Biochemist: The target is small ribosomal subunit protein bS6 from Clostridia: MRKYETIFILNPSFDEETVKANIEKFKGVIENGGGTVENVDFWGKRKLAYEISKVSEGFYTLVNFTANPELPRELDRIFRITDGVIRHIIVNEQV

The starting binder is an antibody Fv, with heavy-chain and light-chain variable domains: VH: QVQLVQSGAEVKKPGSSVKVSCKASGGIFRAYSYHWVRQAPGQGLEWMGIILPLYDLAYYNQRFKGRVTITADESTSTAYMELSSLRSEDTAVYYCARRDKFTKIYKGFDVWGQGTLVTVSS VL: DIVMTQTPLSLSVTPGQPASISCRSSQSLVRIYGSKSLHWYLQKPGQSPQLLIYEISNRASGVPDRFSGSGSGTDFTLKISRVEAEDVGVYYCMQYVQLPVTFGQGTKLEIK

Co-folded model of the target and the binder:
């Protein structure tokens, strides 16, 4: 089991219920894949620059989880195919 | 044994800048988020911003309108807060605090620095 | 921004008597994601703030059981069943449900 963090940005036009549904979906992907969600930080609707100064407006959510290395690969795949996920990053956090 | 040790008190003139350091010991620096909170004399606590050292990603309270910059140096396990265009109302004690990203028990700020008094006067 | 409003702002208590501090948020803290990120801090005279209660009702390590927290939605309460001299200081509620992080104004507890 290794420690991971993901940041994902949802479509800024989503309503609260849609944002909540997407967060629960991705938590479910982690848990159903044998991972454990350790923390969820919801930053709300933001317009931030990170990684090469690219600006992205949307609902920012940070999730910290522990999992086997195969799970982040599946989570990455699901992010890429889910409408409304504008941008995401998954990082291995060594402790 | 876990500590956040801040730089010493400073006296500054209006219009100048101040940079306060916060050196972390105990634990792995990038496993935490680092926050800055200030307290004017006789007043409450005001959150200034957060940094996630792993991404060099910071977010600032809009009340400071771009006057605050928060950075981190993983090689020295040190977070920094710089406040520019100082005014007399910026006289305050500035605290750093951290949050563990991997335990529910410490979702609040469980470790605080000792505080750094910044006095802005002519 | 979520505004946190504490009442009372000042409290003077005879030792051994109970105390109660209210914290109200300007919007529900469970609205987007069912988060319990409502925390209480104590700042003793001349000290940095220290975590007292996390996630509404859990006592931080070393906090006596005379402290308890409760509440949901927009209304939260910190109770001290029997105030002692060491409890003097300023109590803050804090939300970390969404950024920016916000604190209540503080409640100063004094001994009569």
């Amino acid at each position: 089991m290794r420690k991971y963090e993901t940041i994902f940005i949802l479509n800024p036009s989503f309503d609260e219920e849609t944002v909540k549904a997407n967060i629960e979906k991705f938590k479910g992907v982690i848990e159903n894949g044998g991972g454990t969600v350790e923390n969820v930080d919801f930053w709300g609707k933001r317009k931030l620059a990170y990684e090469i100064s690219k600006v992205s407006e949307g609902f920012y959510t940070l999730v910290n989880f522990t999992a086997n290395p195969e799970l982040p690969r599946e989570l990455d795949r699901i992010f890429r195919i889910t409408d409304g996920v504008i941008r995401h990053i998954i990082v291995n956090e060594q402790v | 044994q876990v500590q956040l040790v801040q730089s010493g008190a400073e006296v500054k003139k209006p219009g100048s800048s101040v940079k306060v350091s916060c050196k972390a010991s105990g634990g792995i620096f990038r496993a935490y988020s680092y926050h800055w909170v200030r307290q004017a004399p006789g007043q409450g606590l005001e959150w200034m911003g957060i940094i996630l050292p792993l991404y060099d990603l910071a977010y600032y309270n809009q009340r400071f309108k771009g006057r605050v910059t928060i950075t981190a140096d993983e090689s020295t396990s040190t977070a920094y807060m710089e406040l520019s265009s100082l005014r007399s109302e910026d006289t305050a004690v500035y605290y750093c605090a951290r949050r563990d990203k991997f335990t529910k028990i410490y979702k609040g700020f469980d470790v605080w620095g000792q505080g750094t008094l910044v006095t802005v006067s002519s | 921004d979520i505004v946190m409003t504490q009442t009372p702002l000042s409290l003077s208590v005879t030792p051994g008597q109970p105390a109660s501090i209210s914290c109200r948020s300007s919007q529900s803290l469970v609205r987007i994601y069912g988060s319990k990120s409502l925390h209480w801090y104590l700042q003793k005279p001349g000290q940095s703030p220290q975590l007292l209660i996390y996630e509404i009702s859990n006592r931080a390590s070393g906090v006596p059981d005379r402290f308890s927290g409760s509440g949901s939605g927009t209304d939260f309460t910190l109770k001290i069943s029997r105030v002692e001299a060491e409890d003097v200081g300023v109590y803050y509620c804090m939300q970390y449900v969404q950024l920016p992080v916000t604190f209540g104004q503080g409640t100063k507890l004094e001994i009569k």

Where do they meet?

Structural biologist: Mostly on the target's strands. Heavy-chain CDR-H2 covers a hydrophobic patch including target W43, I7 and V91, while CDR-H3 faces acidic E5, D41 and E93. Light-chain CDR-L1 reaches the helix bearing target I23 and K27. Numbering runs sequentially along each chain, without an antibody scheme. All structures and outcomes here are computed predictions, not measurements.

Biochemist: With the start as the baseline, what does light-chain L99D do? That CDR-L3 leucine rests against target W43 and makes a backbone hydrogen bond to R46.

Structural biologist: The candidate is predicted to bind worse. It has no reliable placement on the target, probably because a charged aspartate makes a poor partner for the tryptophan ring.

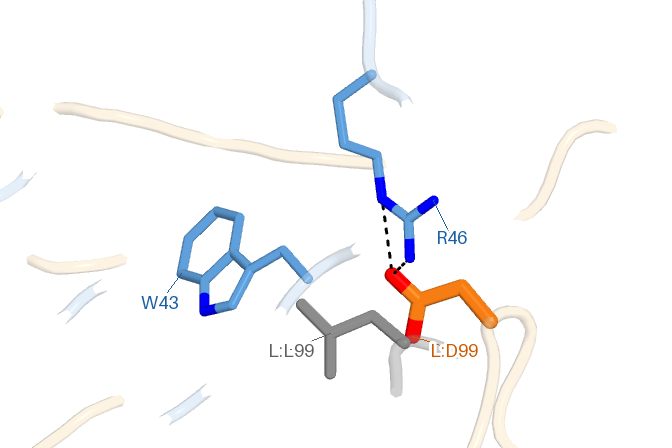
Light-chain L99D, with the old side chain gray, the new one orange, and target W43 and R46 blue. Throughout, dashed lines are the polar contacts of just the one model drawn; a bond that most other predictions lack is treated as absent in the text.

Biochemist: And light-chain L99W, putting an aromatic beside target W43?

Structural biologist: That is a predicted loss too, and its pose is uncertain. Hydrophobicity alone seems insufficient, so leucine's size and shape may matter.

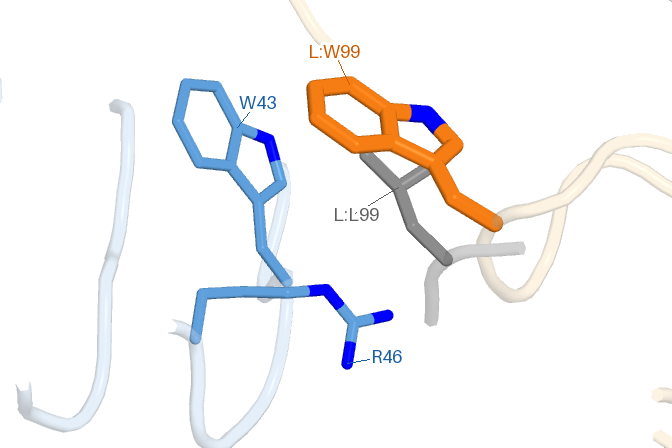
Light-chain L99W beside target W43 and R46.

Biochemist: What about heavy-chain R99T + light-chain Y33D + light-chain Q98F? The arginine bonds with target N39 and D41, the tyrosine contacts I23, K27 and V40, and the glutamine grazes F42.

Structural biologist: The combination is predicted to be harmful, with no dependable pose. Losing the D41 salt bridge or the aromatic packing could explain it, but no single mutation can be blamed.

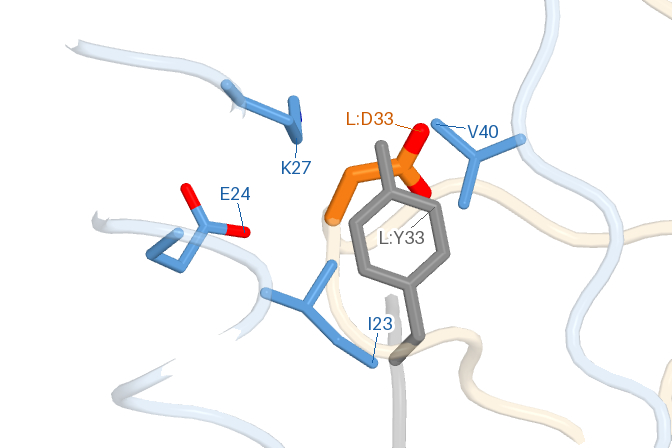
Light-chain Y33D, overlaid on the baseline pose, with target I23, E24, K27 and V40.

Biochemist: Heavy-chain R30, in CDR-H1, only brushes target E93 and Q94. How does R30K fare?

Structural biologist: It is predicted to be harmless, and the baseline stays. Lysine skims E93, and heavy-chain L54 picks up target E5. Either positive side chain seems acceptable at this edge.

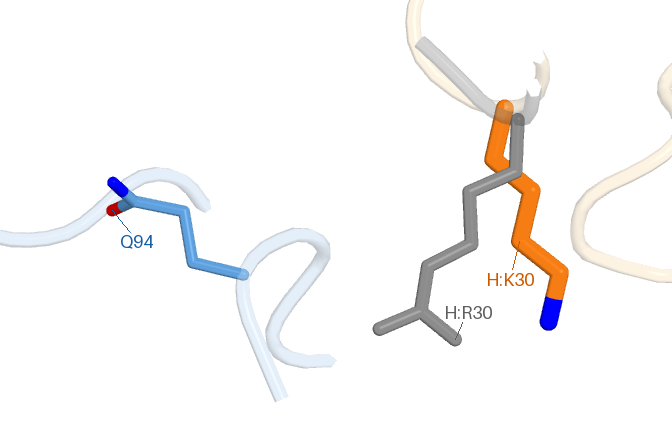
Heavy-chain R30K near target Q94.

Biochemist: In the same loop, heavy-chain I28 lies against target V95. What about I28L?

Structural biologist: Predicted binding is about the same, so isoleucine stays. Leucine only grazes target E93, and heavy-chain Y59 loses target L48, suggesting that the lost contacts matter little here.

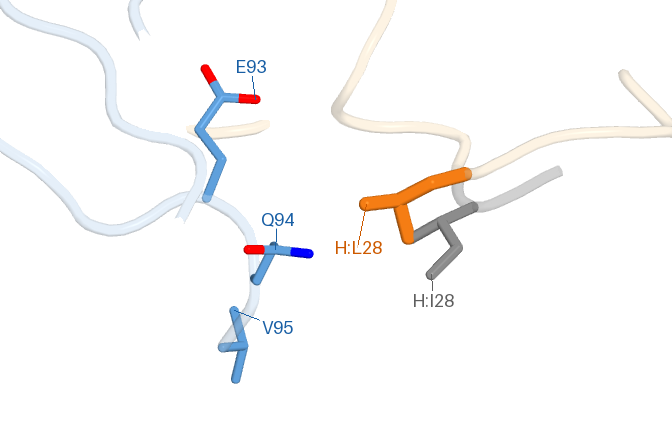
Heavy-chain I28L with target E93, Q94 and V95.

Biochemist: Heavy-chain K101, in CDR-H3, forms salt bridges with target E5 and E93. What happens with K101R?

Structural biologist: This candidate is predicted to bind far better and becomes the baseline. Arginine keeps the E5 bridge, gives up E93 and adds a backbone hydrogen bond to target N64. The pose shifts, bringing heavy-chain F102 against target E5 and N92 while CDR-H2 trades some contacts. Arginine's longer reach and broader charged group may let the loop settle more favorably.

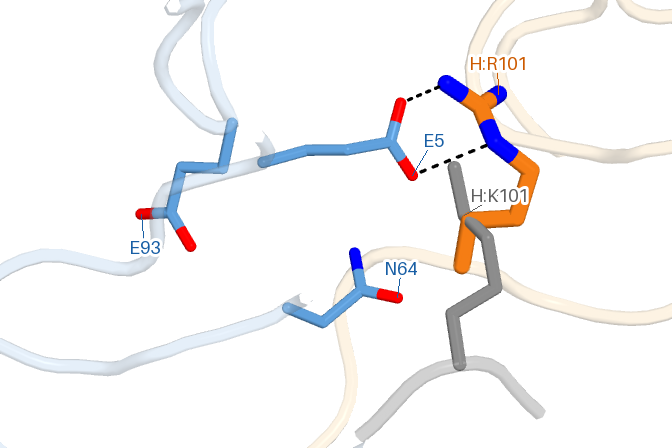
Heavy-chain K101R with target E5, N64 and E93.

Biochemist: How about heavy-chain Y106T + light-chain V97K + light-chain Q98W? Here the tyrosine contacts target E38 and N39 and hydrogen-bonds to N64. The valine pairs backbones with target F42, which the glutamine also touches.

Structural biologist: Together they give a large predicted loss. In a shifted pose, threonine has no lasting contact, lysine merely skims V40 and F42, and tryptophan lies against F42. Both backbone bonds to F42, from light-chain positions 97 and 99, disappear. That may contribute, though the mutations' effects cannot be separated.

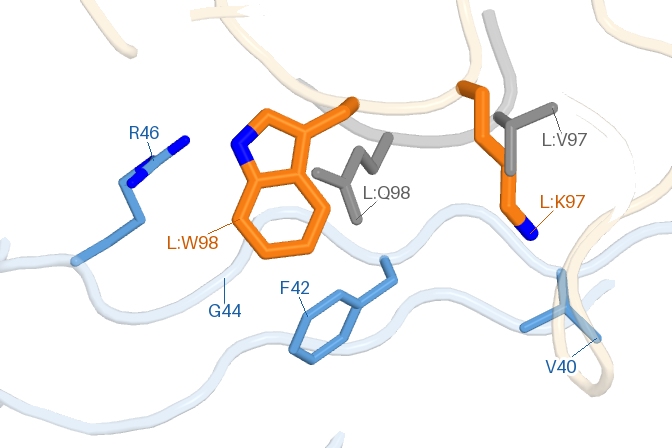
Light-chain V97K+Q98W with target V40, F42, G44 and R46.

Biochemist: Heavy-chain F102 nestles among target E5, V91, N92, E93 and V95, with a backbone hydrogen bond to K3. What does F102Q do?

Structural biologist: It is predicted to be very harmful, and no trustworthy pose emerges. Glutamine probably cannot replace the ring's broad packing surface.

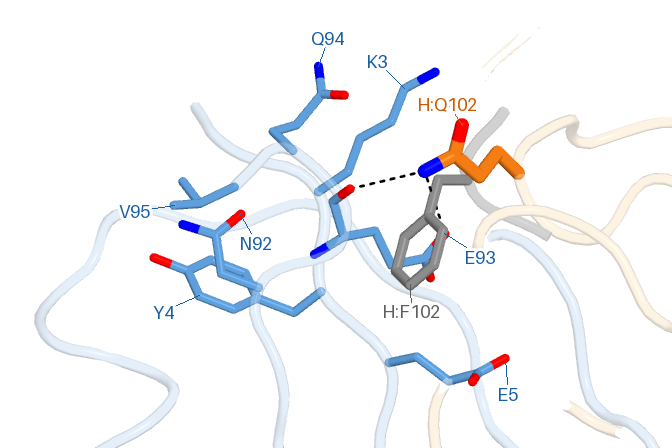
Heavy-chain F102Q with target K3, E5, N92, E93 and V95.

Biochemist: And heavy-chain I50D, where the CDR-H2 isoleucine leans on target W43?

Structural biologist: The candidate is predicted to bind far worse and cannot be placed with confidence. Burying a carboxylate against W43 would likely strip away its water without compensation.

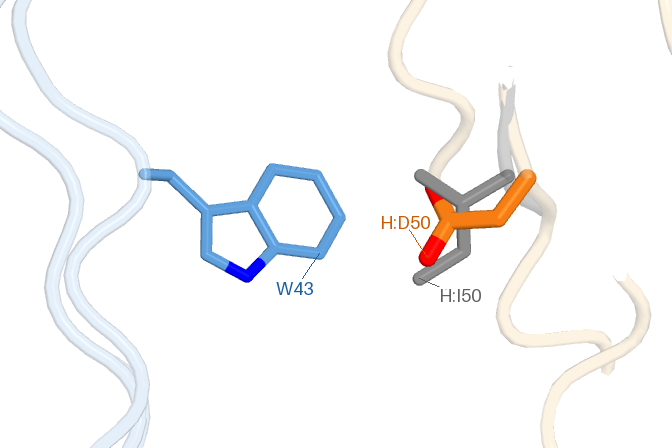
Heavy-chain I50D, overlaid on the baseline pose, beside target W43.

Biochemist: What about heavy-chain F102R, given that the ring touches acidic target E5 and E93?

Structural biologist: It is a large predicted loss, again without a settled pose. Taken with glutamine, this suggests that the position needs nonpolar packing despite its acidic neighbors.

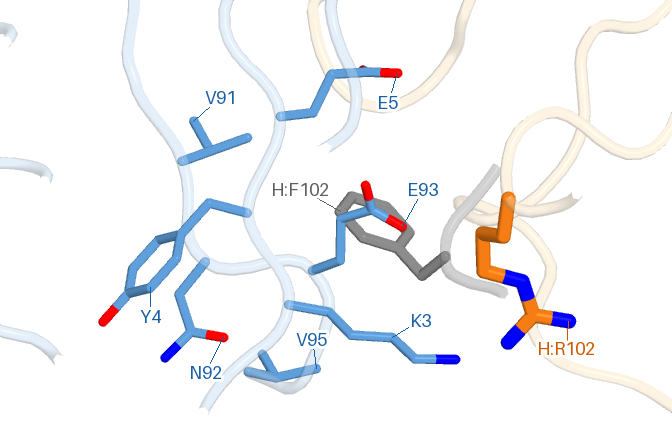
Heavy-chain F102R with target K3, E5, V91, E93 and V95.

Biochemist: Consider heavy-chain L54Y + heavy-chain L57I + light-chain L99I. The first leucine touches target V95, the second W43 and Y60, and the third W43 and the backbone of F42.

Structural biologist: The set is predicted to be very harmful, leaving the pose unresolved. Added bulk or altered branching may spoil the fit, but which mutation matters is unknown.

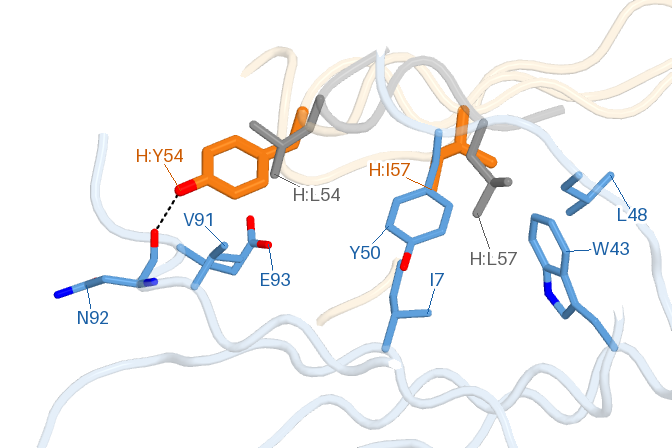
Heavy-chain L54Y+L57I with target I7, W43, L48, Y50 and V91.

Biochemist: What of heavy-chain D56T+T103Q+K104Y? The aspartate has no stable contact. The threonine and lysine brush target K3 and E38, and the lysine also T66.

Structural biologist: There is essentially no predicted change, and the baseline stands. The new threonine grazes target A49, glutamine K3 and E93, and tyrosine K3 and E38. Such glancing contacts probably leave room for variety.

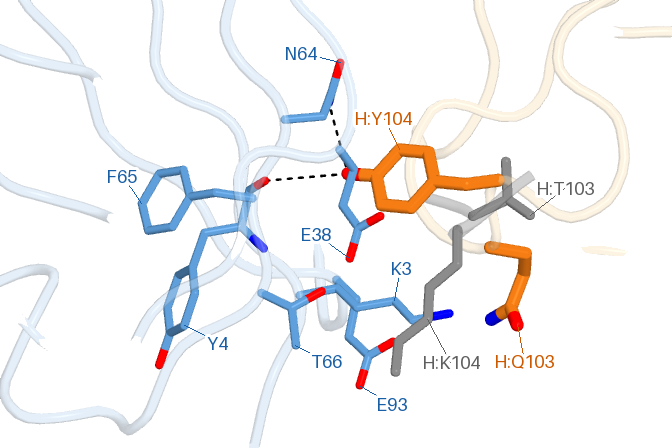
Heavy-chain T103Q+K104Y with target K3, E38, T66 and E93.

Biochemist: Heavy-chain A31, in CDR-H1, just reaches target V95. How does A31N fare?

Structural biologist: It is a predicted gain and joins K101R in the baseline. Asparagine lies against target Q94 and hydrogen-bonds to its backbone. As the pose shifts, heavy-chain I28 gains target Q94 and V95, and heavy-chain L54 moves from V95 to V91. Heavy-chain F102 and Y106 lose target V95 and E38, respectively. The new bond plausibly anchors the target's tail.

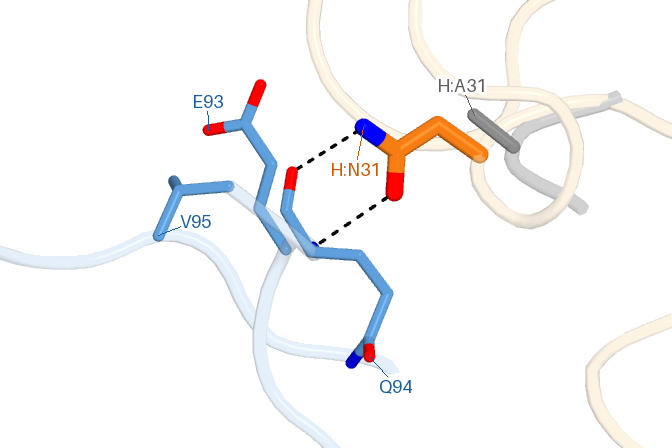
Heavy-chain A31N with target E93, Q94 and V95.

Biochemist: Heavy-chain Y106 now has no persistent target contact. What does Y106D do?

Structural biologist: The candidate is predicted to bind far worse. Aspartate has no persistent contact either, so direct contacts don't explain it. Among changes elsewhere, heavy-chain R101 loses a salt bridge to target D41. Perhaps tyrosine supports the loop's shape, or the acidic surface repels aspartate.

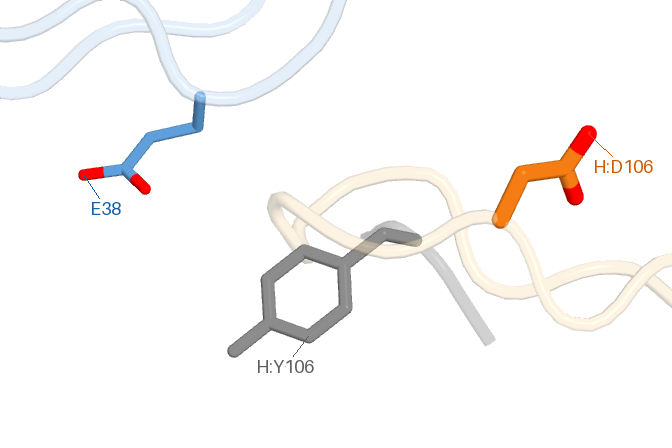
Heavy-chain Y106D with target E38.

Biochemist: And heavy-chain N31K, replacing the asparagine bonded to target Q94?

Structural biologist: That mutation is predicted to be very harmful. Lysine only skims target E93, the Q94 bond disappears, and heavy-chain I28 loses Q94 too. A short amide apparently suits this backbone better than a long, charged side chain.

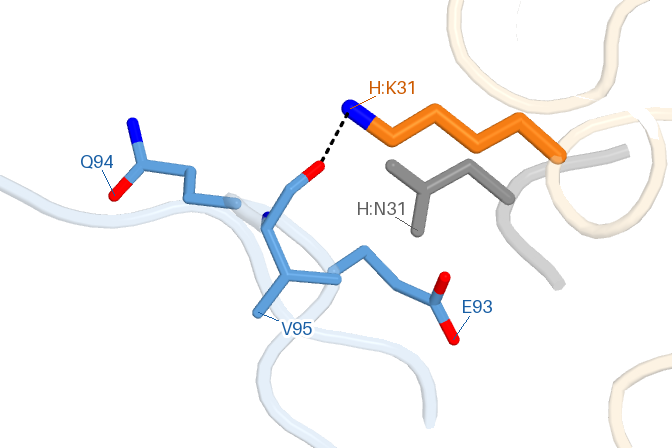
Heavy-chain N31K with target E93, Q94 and V95.

Biochemist: What about heavy-chain Y59N + heavy-chain T103S + light-chain Y33F? Y59 rests on target R46, T103 hydrogen-bonds to target E93, and Y33 contacts target I23, V40 and F42.

Structural biologist: The combination is predicted to be helpful and becomes the baseline. Asparagine meets target W43 and L48, while serine has no lasting contact. Phenylalanine keeps the tyrosine's partners, adding target K20 and a backbone hydrogen bond to K27. Elsewhere, heavy-chain F102 regains its bond to target K3, while heavy-chain I105 loses target N39 and N64. Better packing may be responsible, but no mutation can be credited alone.

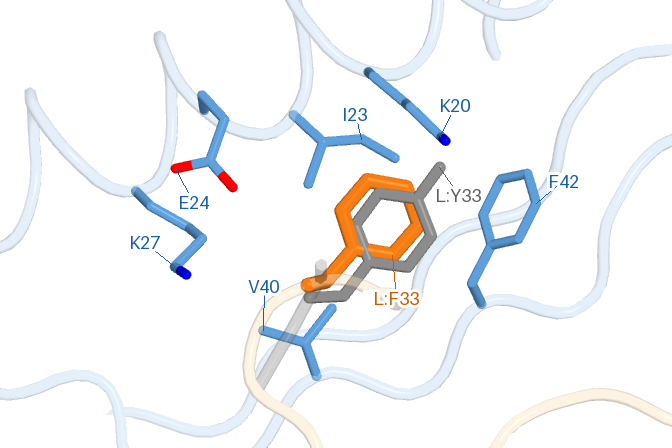
Light-chain Y33F with target K20, I23, K27, V40 and F42.

Biochemist: Which candidate ranks best overall?

Structural biologist: That one, carrying heavy-chain A31N+Y59N+K101R+T103S and light-chain Y33F. It has a confidently modelled interface and is predicted to bind far better than the start: VH: QVQLVQSGAEVKKPGSSVKVSCKASGGIFRNYSYHWVRQAPGQGLEWMGIILPLYDLANYNQRFKGRVTITADESTSTAYMELSSLRSEDTAVYYCARRDRFSKIYKGFDVWGQGTLVTVSS VL: DIVMTQTPLSLSVTPGQPASISCRSSQSLVRIFGSKSLHWYLQKPGQSPQLLIYEISNRASGVPDRFSGSGSGTDFTLKISRVEAEDVGVYYCMQYVQLPVTFGQGTKLEIK

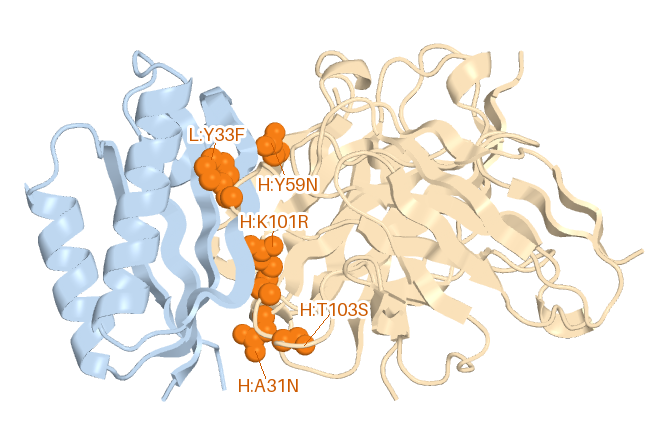
The whole final complex, with the target pale blue, the binder pale orange, and side chains that differ from the start as orange spheres.

Biochemist: So what does this target want from a binder?

Structural biologist: Along the acidic strands, the predictions favor arginine over lysine at heavy-chain 101, facing target E5 and D41, with phenylalanine at 102 for packing. Heavy-chain R99 also pairs with target D41, and heavy-chain Y55 with E5, though neither is varied alone. At the target's tail, they favor asparagine at heavy-chain 31, bonding to the Q94 backbone.

Around target W43, they favor aliphatic side chains, notably heavy-chain I50 and light-chain L99, with heavy-chain L52 and L57 alongside. An aromatic at light-chain 33 appears to suit the helix, although that evidence comes only from combinations.

The predictions argue against aspartate beside target W43, tryptophan at light-chain 99, glutamine or arginine at heavy-chain 102, and lysine at heavy-chain 31. Edge positions such as heavy-chain 30, 56, 103 and 104 look more tolerant, but sparse contact does not guarantee freedom, as the large predicted loss from heavy-chain Y106D shows.